Scientist: The target is an N-acetyltransferase from Bacillota: MTYQLEENRILATDEHGTELGELNFTQNGDEWIITHVGVSVAARRKGLGGALVQKAVQYARDKHKKITPLCSFAVSEFANNPSYKSVLAE
The starting minibinder is: DRELSRVIHIFRKEFAENGDELLDEEFTEDKYRKFLQSVIDRAWEEVKEKGSDKEEEKRIKRRVFRRYMKTWRMLQREAQKEREAAANQ

Predicted starting complex, target first:
């Protein structure tokens, strides 16, 4: 499983380069606004959606960004993971 | 400010639950303003604590309203760019 941070998305691919899922965000200065998390059916069973949000949090910490979750999956992940509050936008 | 954080959390959930509809080309700013105000008013009634006064209510509602009107306008601009890019392919 390989993760790539692009300007407006995080892409997850397998060892063959097949896209397994993505997280889309809009940048507004120091704020990343998560608008979509999409995962293939097979990858949902392996928790890739949660892993994508975790990677977004990790990248945001490293780049000193704050996150506003505005899609249902991202809102739920932030609610279920108190440690993500460190990058939760005000 | 616990009340402010709670209102913001409720708003983010409501925004997310309405999904892409809020960003449809036909979803006007007037419709969004009504949606935003309705959610803020309901969230305030849910989270207000005993002893909260009208000035605190106004402050919180105004701050959330301004923040999420600005956010929606930005997201609409990005959605329009996506639609124009798709139309040119």
């Amino acid at each position: 499983m390989t993760y790539q941070l692009e300007e407006n998305r995080i892409l997850a691919t397998d060892e063959h380069g097949t896209e397994l899922g993505e997280l889309n965000f809009t940048q507004n200065g120091d704020e990343w606004i998560i608008t979509h998390v999409g995962v293939s059916v097979a990858a949902r069973r392996k928790g890739l959606g949660g892993a994508l949000v975790q990677k977004a949090v990790q990248y945001a910490r490293d780049k000193h960004k704050k996150i506003t979750p505005l899609c249902s999956f991202a809102v739920s992940e932030f609610a279920n993971n108190p440690s993500y509050k460190s990058v939760l936008a005000e | 400010d616990r009340e402010l954080s709670r209102v913001i959390h409720i708003f983010r959930k409501e925004f997310a639950e309405n999904g892409d509809e809020l960003l449809d080309e036909e979803f006007t700013e007037d419709k969004y303003r009504k949606f935003l105000q309705s959610v803020i008013d309901r969230a305030w009634e849910e989270v207000k604590e005993k002893g909260s006064d009208k000035e605190e209510e106004k402050r919180i509602k105004r701050r959330v309203f301004r923040r999420y009107m600005k956010t929606w306008r930005m997201l609409q601009r990005e959605a329009q760019k996506e639609r124009e890019a798709a139309a040119n392919q």

Colleague: All the structures and binding effects here are computed, not measured.

Scientist: The first trial is R67Y+M74Q, in the binder's third helix. R67 forms a salt bridge with target E31 and a hydrogen bond to the E90 backbone, while M74 rests against target T26, N28 and I33. What happens?

Colleague: It is a large predicted loss, so the starting design remains the incumbent. No reliable bound structure emerges. Removing the positive charge or making a nonpolar contact polar could each be responsible.

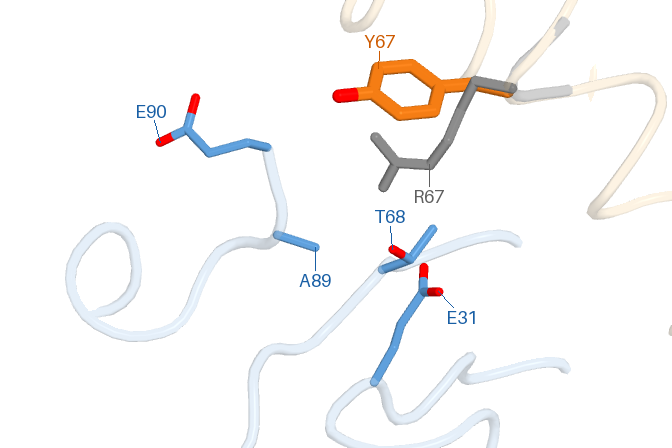
R67Y is overlaid on the earlier pose near target E31, T68, A89 and E90, with the old side chain gray, the new one orange and target residues blue. Dashes in these pictures mark polar contacts in a single prediction; the text counts only contacts that most of the models share.

Scientist: What about D1S+D24S? Both aspartates sit in binder loops, without lasting target contact.

Colleague: This scores above the start and becomes the incumbent. Neither serine settles against the target either, so the contacts don't explain the gain.

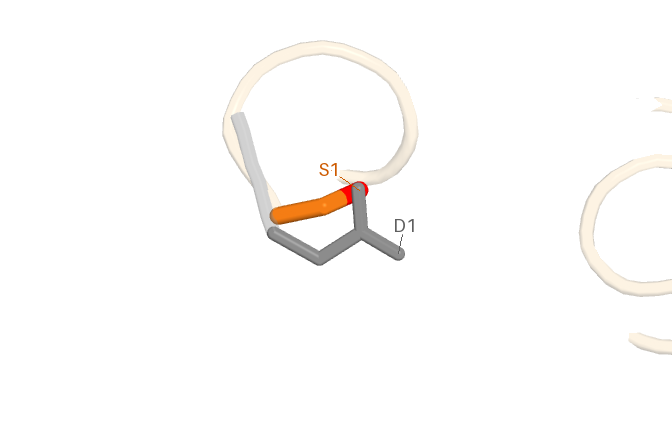
D1S is shown with no target residue near enough to draw.

Scientist: Next is F15D+E17Q, in the binder's first helix. F15 lies against target L70, and E17 grazes target S72.

Colleague: The pair is predicted to diminish binding sharply and is dropped. The binder can't be placed with confidence. Putting a charge where an aromatic ring covers a leucine is probably costly, though the two swaps aren't separated.

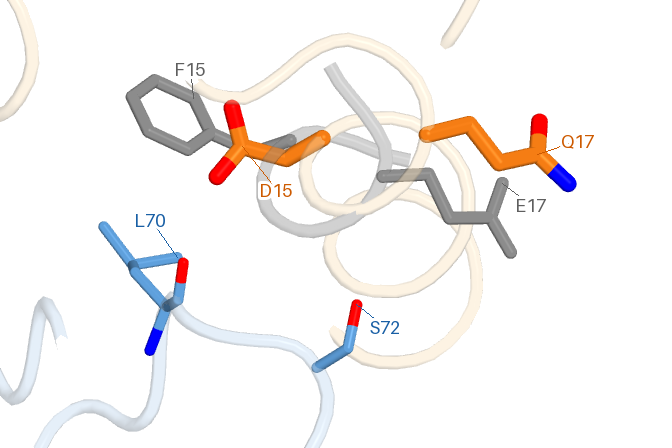
F15D+E17Q is overlaid on the earlier pose beside target L70 and S72.

Scientist: And T71G+E78H, in the third helix? Binder T71 brushes target I33 and L70, and binder E78 just reaches target T26.

Colleague: It scores far below the incumbent, with no dependable bound arrangement. Those light contacts hardly explain so much. Glycine may destabilize the helix, but the histidine could also contribute.

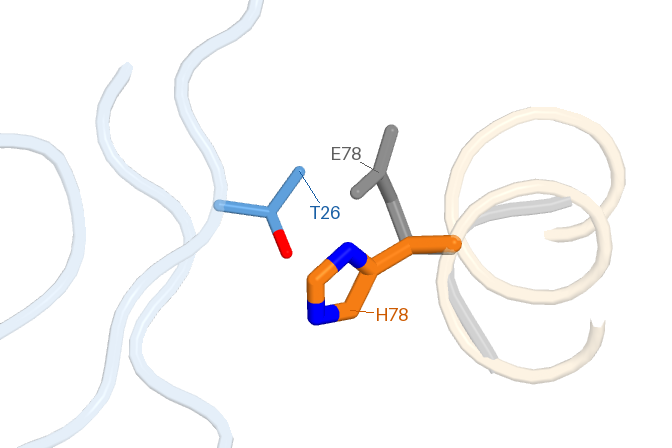
E78H is overlaid on the earlier pose beside target T26.

Scientist: How does G19Q fare? That glycine, in the binder's first helix, has no regular partner on the target.

Colleague: It is predicted to boost binding and is carried forward. Q19 hydrogen-bonds to the backbone of target T35 and L70 and leans on T35, while binder A16 gains contact with L70. Glutamine seems to supply reach that glycine lacks.

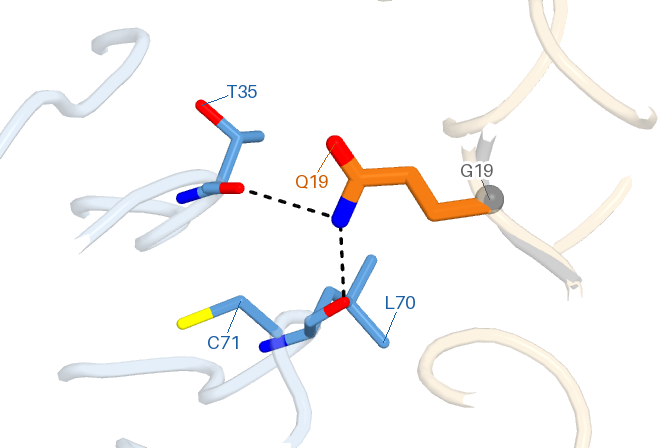
G19Q is shown with target T35, L70 and C71.

Scientist: Now R12Y+A16I. Binder R12 lies along target T68, P69 and L70, hydrogen-bonding to T68 and the A89 backbone. Binder A16 nestles against target L70, C71 and S72.

Colleague: Affinity is expected to fall steeply, so the incumbent stays. There is no trustworthy complex to inspect. Tyrosine may fail to replace arginine's interactions, or the branched isoleucine may crowd the alanine's site.

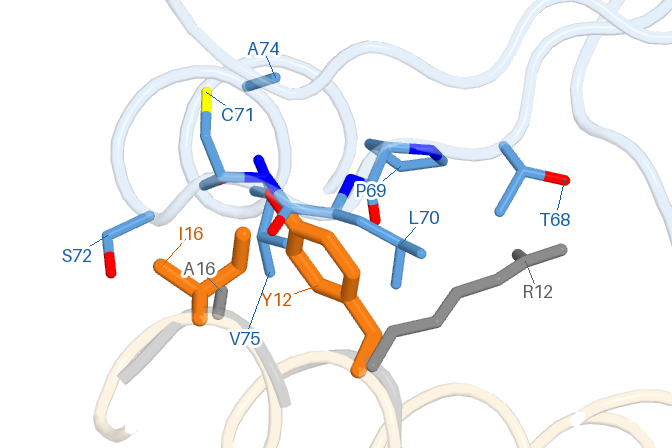
R12Y+A16I is overlaid on the earlier pose among target T68, P69, L70, C71, S72, A74 and V75.

Scientist: What about F15V+R67K? F15 covers target L70, and R67 engages target E31 and the E90 backbone.

Colleague: That brings a large predicted loss, and neither swap is kept. V15 still touches L70 and K67 keeps the salt bridge, but the E90 bond disappears, as does binder A16's contact with target S72. Valine may cover the leucine too thinly, although this trial alone can't assign the blame.

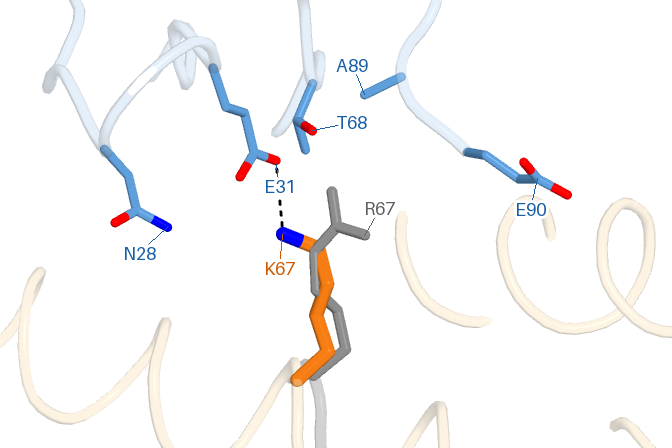
R67K is shown with target N28, E31, T68, A89 and E90.

Scientist: And A16L alone, where the binder's alanine meets target L70, C71 and S72?

Colleague: It scores far below the incumbent and is set aside. No convincing binding mode is found. Since this swap stands alone, it suggests there is little room here, which would also fit the earlier isoleucine variant.

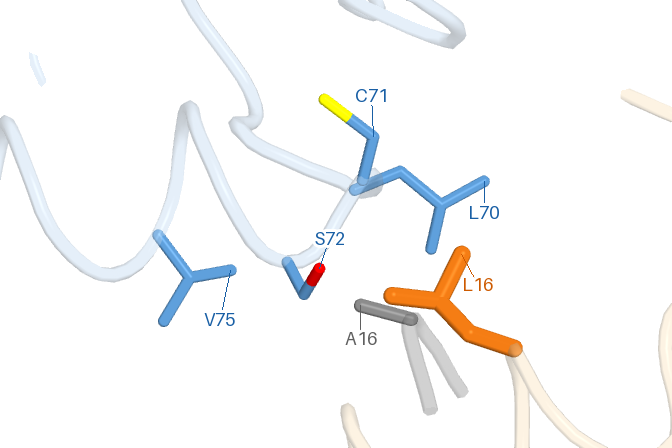
A16L is shown with target L70, C71, S72 and V75.

Scientist: Next comes I8S+M74I. Binder I8, in the first helix, skims target E90, while M74 spans target T26, N28 and I33.

Colleague: Together they are expected to enhance affinity, giving a new incumbent. S8 makes no lasting contact, and I74 keeps only N28. Elsewhere, binder R63 hydrogen-bonds to the target's E90 backbone, and binder R67 settles against E90. Binder R12 gains target L88 but gives up T68 and its bond to A89. A better fit around the target's C-terminus may be the reason, but neither swap can be credited alone.

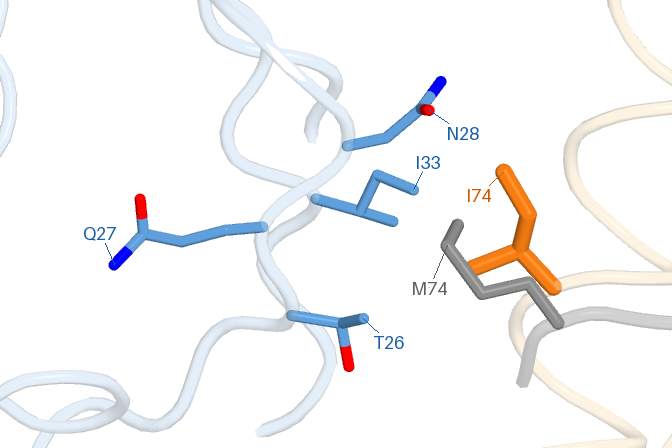
M74I is shown with target T26, Q27, N28 and I33.

Scientist: What does E17S do? The binder's glutamate only grazes target S72.

Colleague: Predicted binding is essentially unchanged, and the incumbent stays. Serine grazes S72 too. The charge here seems dispensable, which points toward F15D as the likelier problem in F15D+E17Q.

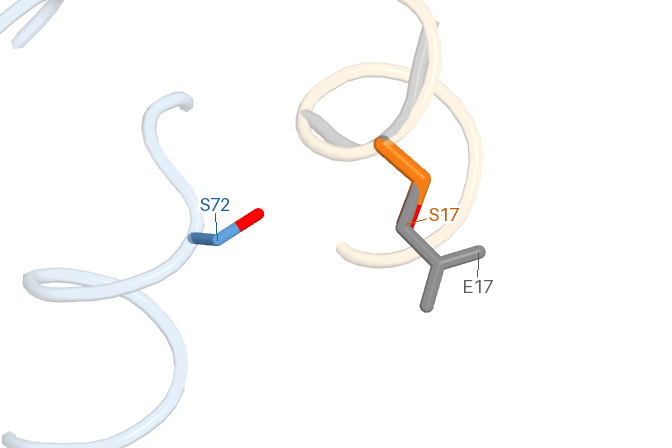
E17S is shown beside target S72.

Scientist: Then R2M+R67K. Binder R2, in the first helix, has no stable target contact. R67 pairs with target E31, and both touches E90 and bonds to its backbone.

Colleague: It scores about level with the incumbent and isn't adopted. M2 stays unengaged. K67 keeps the E31 salt bridge and trades E90 for a hydrogen bond to target T68 and contact with A89, while binder Y68 meets target T68. Lysine appears an adequate substitute, casting suspicion on F15V in the earlier pair, though the background differs.

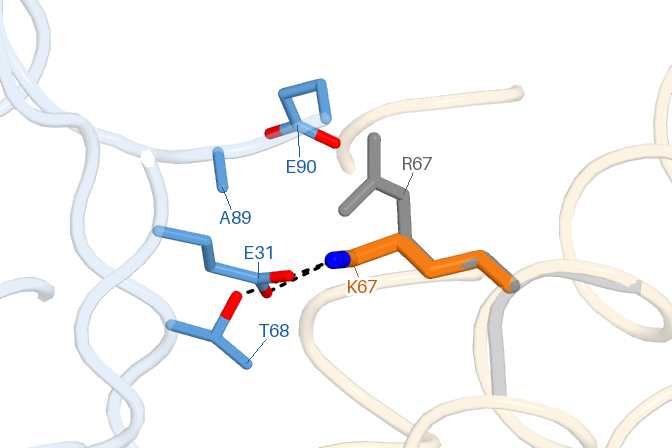
R67K is shown with target E31, T68, A89 and E90.

Scientist: How about L75Y? This leucine in the binder's third helix sits on the target's strand residues T26, I33 and T35.

Colleague: The swap is expected to reduce affinity greatly and is discarded. Y75 bonds to the T35 backbone and touches target T35 and L70, and binder I74 picks up I33. However, binder R12 and A16 both lose L70, and A16 also loses target C71. The larger ring probably disturbs the first helix's seating, costing more than a hydrogen bond repays.

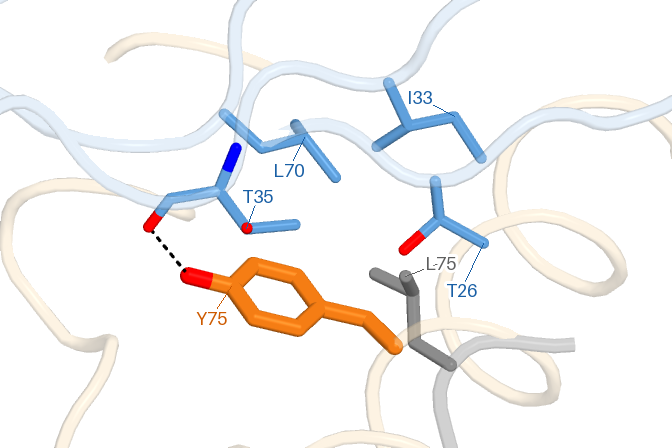
L75Y is shown with target T26, I33, T35 and L70.

Scientist: And Q19I+E78Q? Binder Q19 bonds to the backbone of target T35 and L70, and binder E78 now rests on target T26.

Colleague: There is no clear predicted gain or loss, so the incumbent holds. I19 touches T35 without those bonds, and Q78 keeps T26. Binder R67 gains bonds to target T68 and the A89 backbone, while binder S5 and R63 lose theirs to E90. Reaching T35 may matter more than how position 19 does it, or the changes may offset one another.

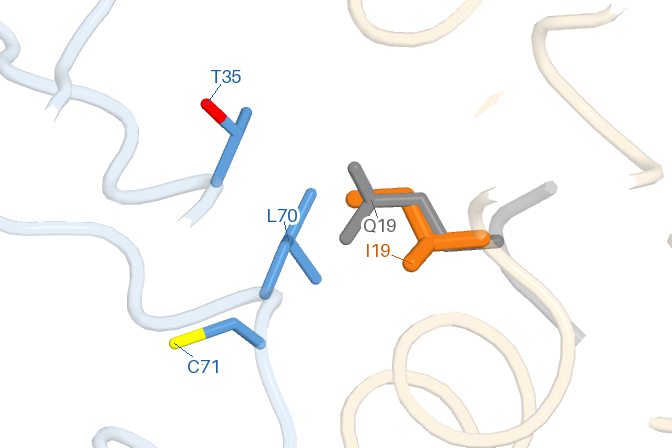
Q19I is shown with target T35, L70 and C71.

Scientist: What of E21L+R67K? E21, in the binder's first helix, has no consistent partner, and R67 holds target E31 and E90.

Colleague: Expected affinity hardly moves, and the pair isn't retained. L21 finds no partner either. K67 bridges to E31 and bonds to target T68, which binder Y68 also touches. Again, preserving the positive charge seems enough.

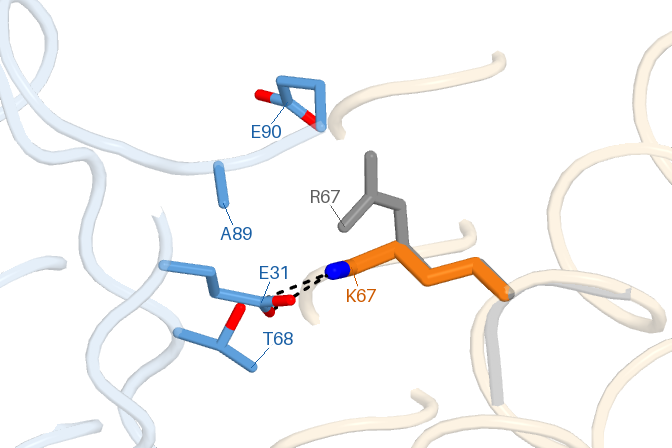
R67K appears beside target E31, T68, A89 and E90.

Scientist: Now R67K+I74F, with R67 at target E31 and E90, and I74 against target N28.

Colleague: The variant scores on a par with the incumbent, which stays. K67 keeps E31, bonds to target T68 and touches A89 and E90. F74 spreads across target T26, Q27, N28 and I33. Meanwhile, binder T71 loses I33, binder L75 loses T26, and binder R63 loses its E90 bond. The ring may simply take over packing from its neighbors.

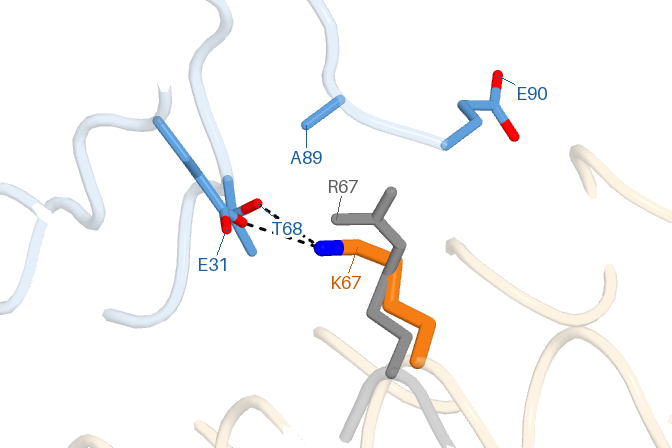
R67K is drawn among target E31, T68, A89 and E90.

Scientist: What happens with S5T+K70E? Binder S5, in the first helix, hydrogen-bonds to target E90. Binder K70, in the third, brushes target N28.

Colleague: Modelled binding stays much the same, so neither is carried forward. T5 only skims E90, E70 still brushes N28, and binder R67 gains a bond to target T68. Neither the serine's bond nor the lysine's charge appears essential.

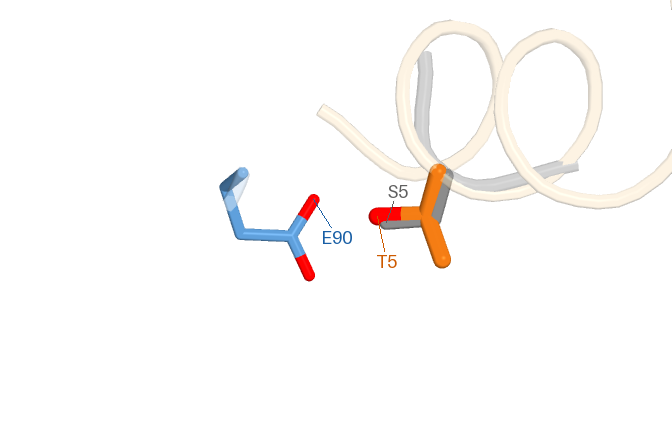
S5T is shown beside target E90.

Scientist: And R67L+L75M? R67 engages target E31 and E90, while L75 covers target T26, I33 and T35.

Colleague: This is predicted to diminish binding severely, leaving the incumbent in place. The binder shifts, with L67 on target N28 and I33 and M75 on target T35, L70 and C71. Binder R12 exchanges target P69 and L88 for T68, and binder S5 loses E90. Binder Q19 and Y68 gain the target's S72 backbone and L70, respectively. The missing salt bridge, the longer methionine or both could drive the move.

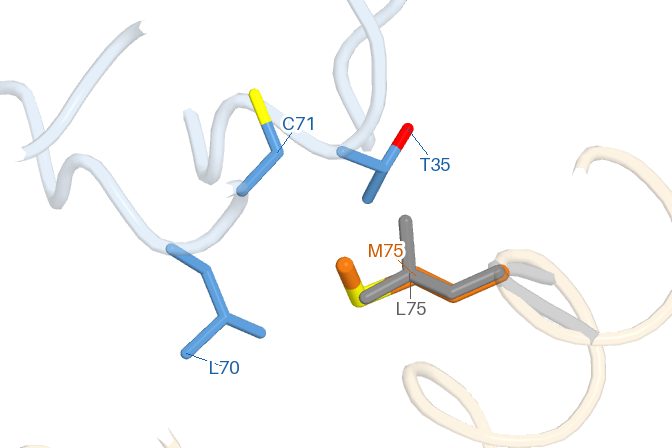
L75M is shown near target T35, L70 and C71, with the old binder overlaid on the new pose.

Scientist: Which design ranks highest overall?

Colleague: The one carrying D1S+I8S+G19Q+D24S+M74I. It scores far above the start, with a confidently predicted interface. Its sequence is: SRELSRVSHIFRKEFAENQDELLSEEFTEDKYRKFLQSVIDRAWEEVKEKGSDKEEEKRIKRRVFRRYMKTWRILQREAQKEREAAANQ

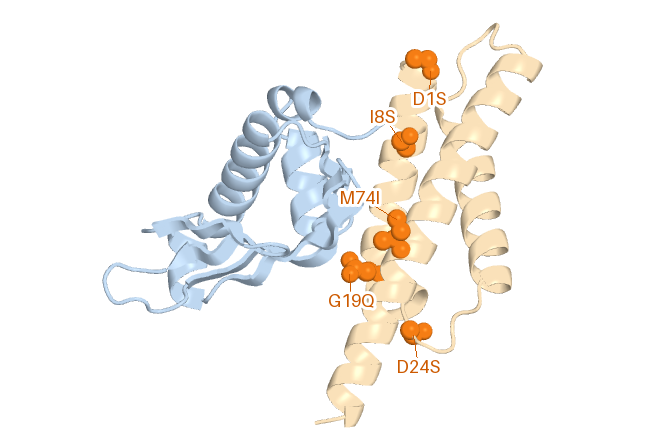
The final complex shows the target in pale blue and the binder in pale orange, with side chains that differ from the start as orange spheres.

Scientist: So what does this target want from a binder?

Colleague: The predictions favor two helices covering the target's L70 loop and neighboring strands. On the binder's first helix, they favor arginine at 12, a large hydrophobic residue like phenylalanine at 15, a small alanine at 16, and a side chain at 19 that reaches target T35, such as glutamine or isoleucine.

On the third helix, they favor arginine or lysine at 67 facing target E31, a hydrophobic residue at 74, and leucine at 75. Binder positions 2, 5, 17, 21 and 70 look tolerant.

The clearest things to avoid are bulk at 16 and tyrosine at 75. Paired swaps also argue, less directly, against shrinking or charging 15, neutralizing 67, or introducing R12Y, T71G, M74Q, L75M or E78H.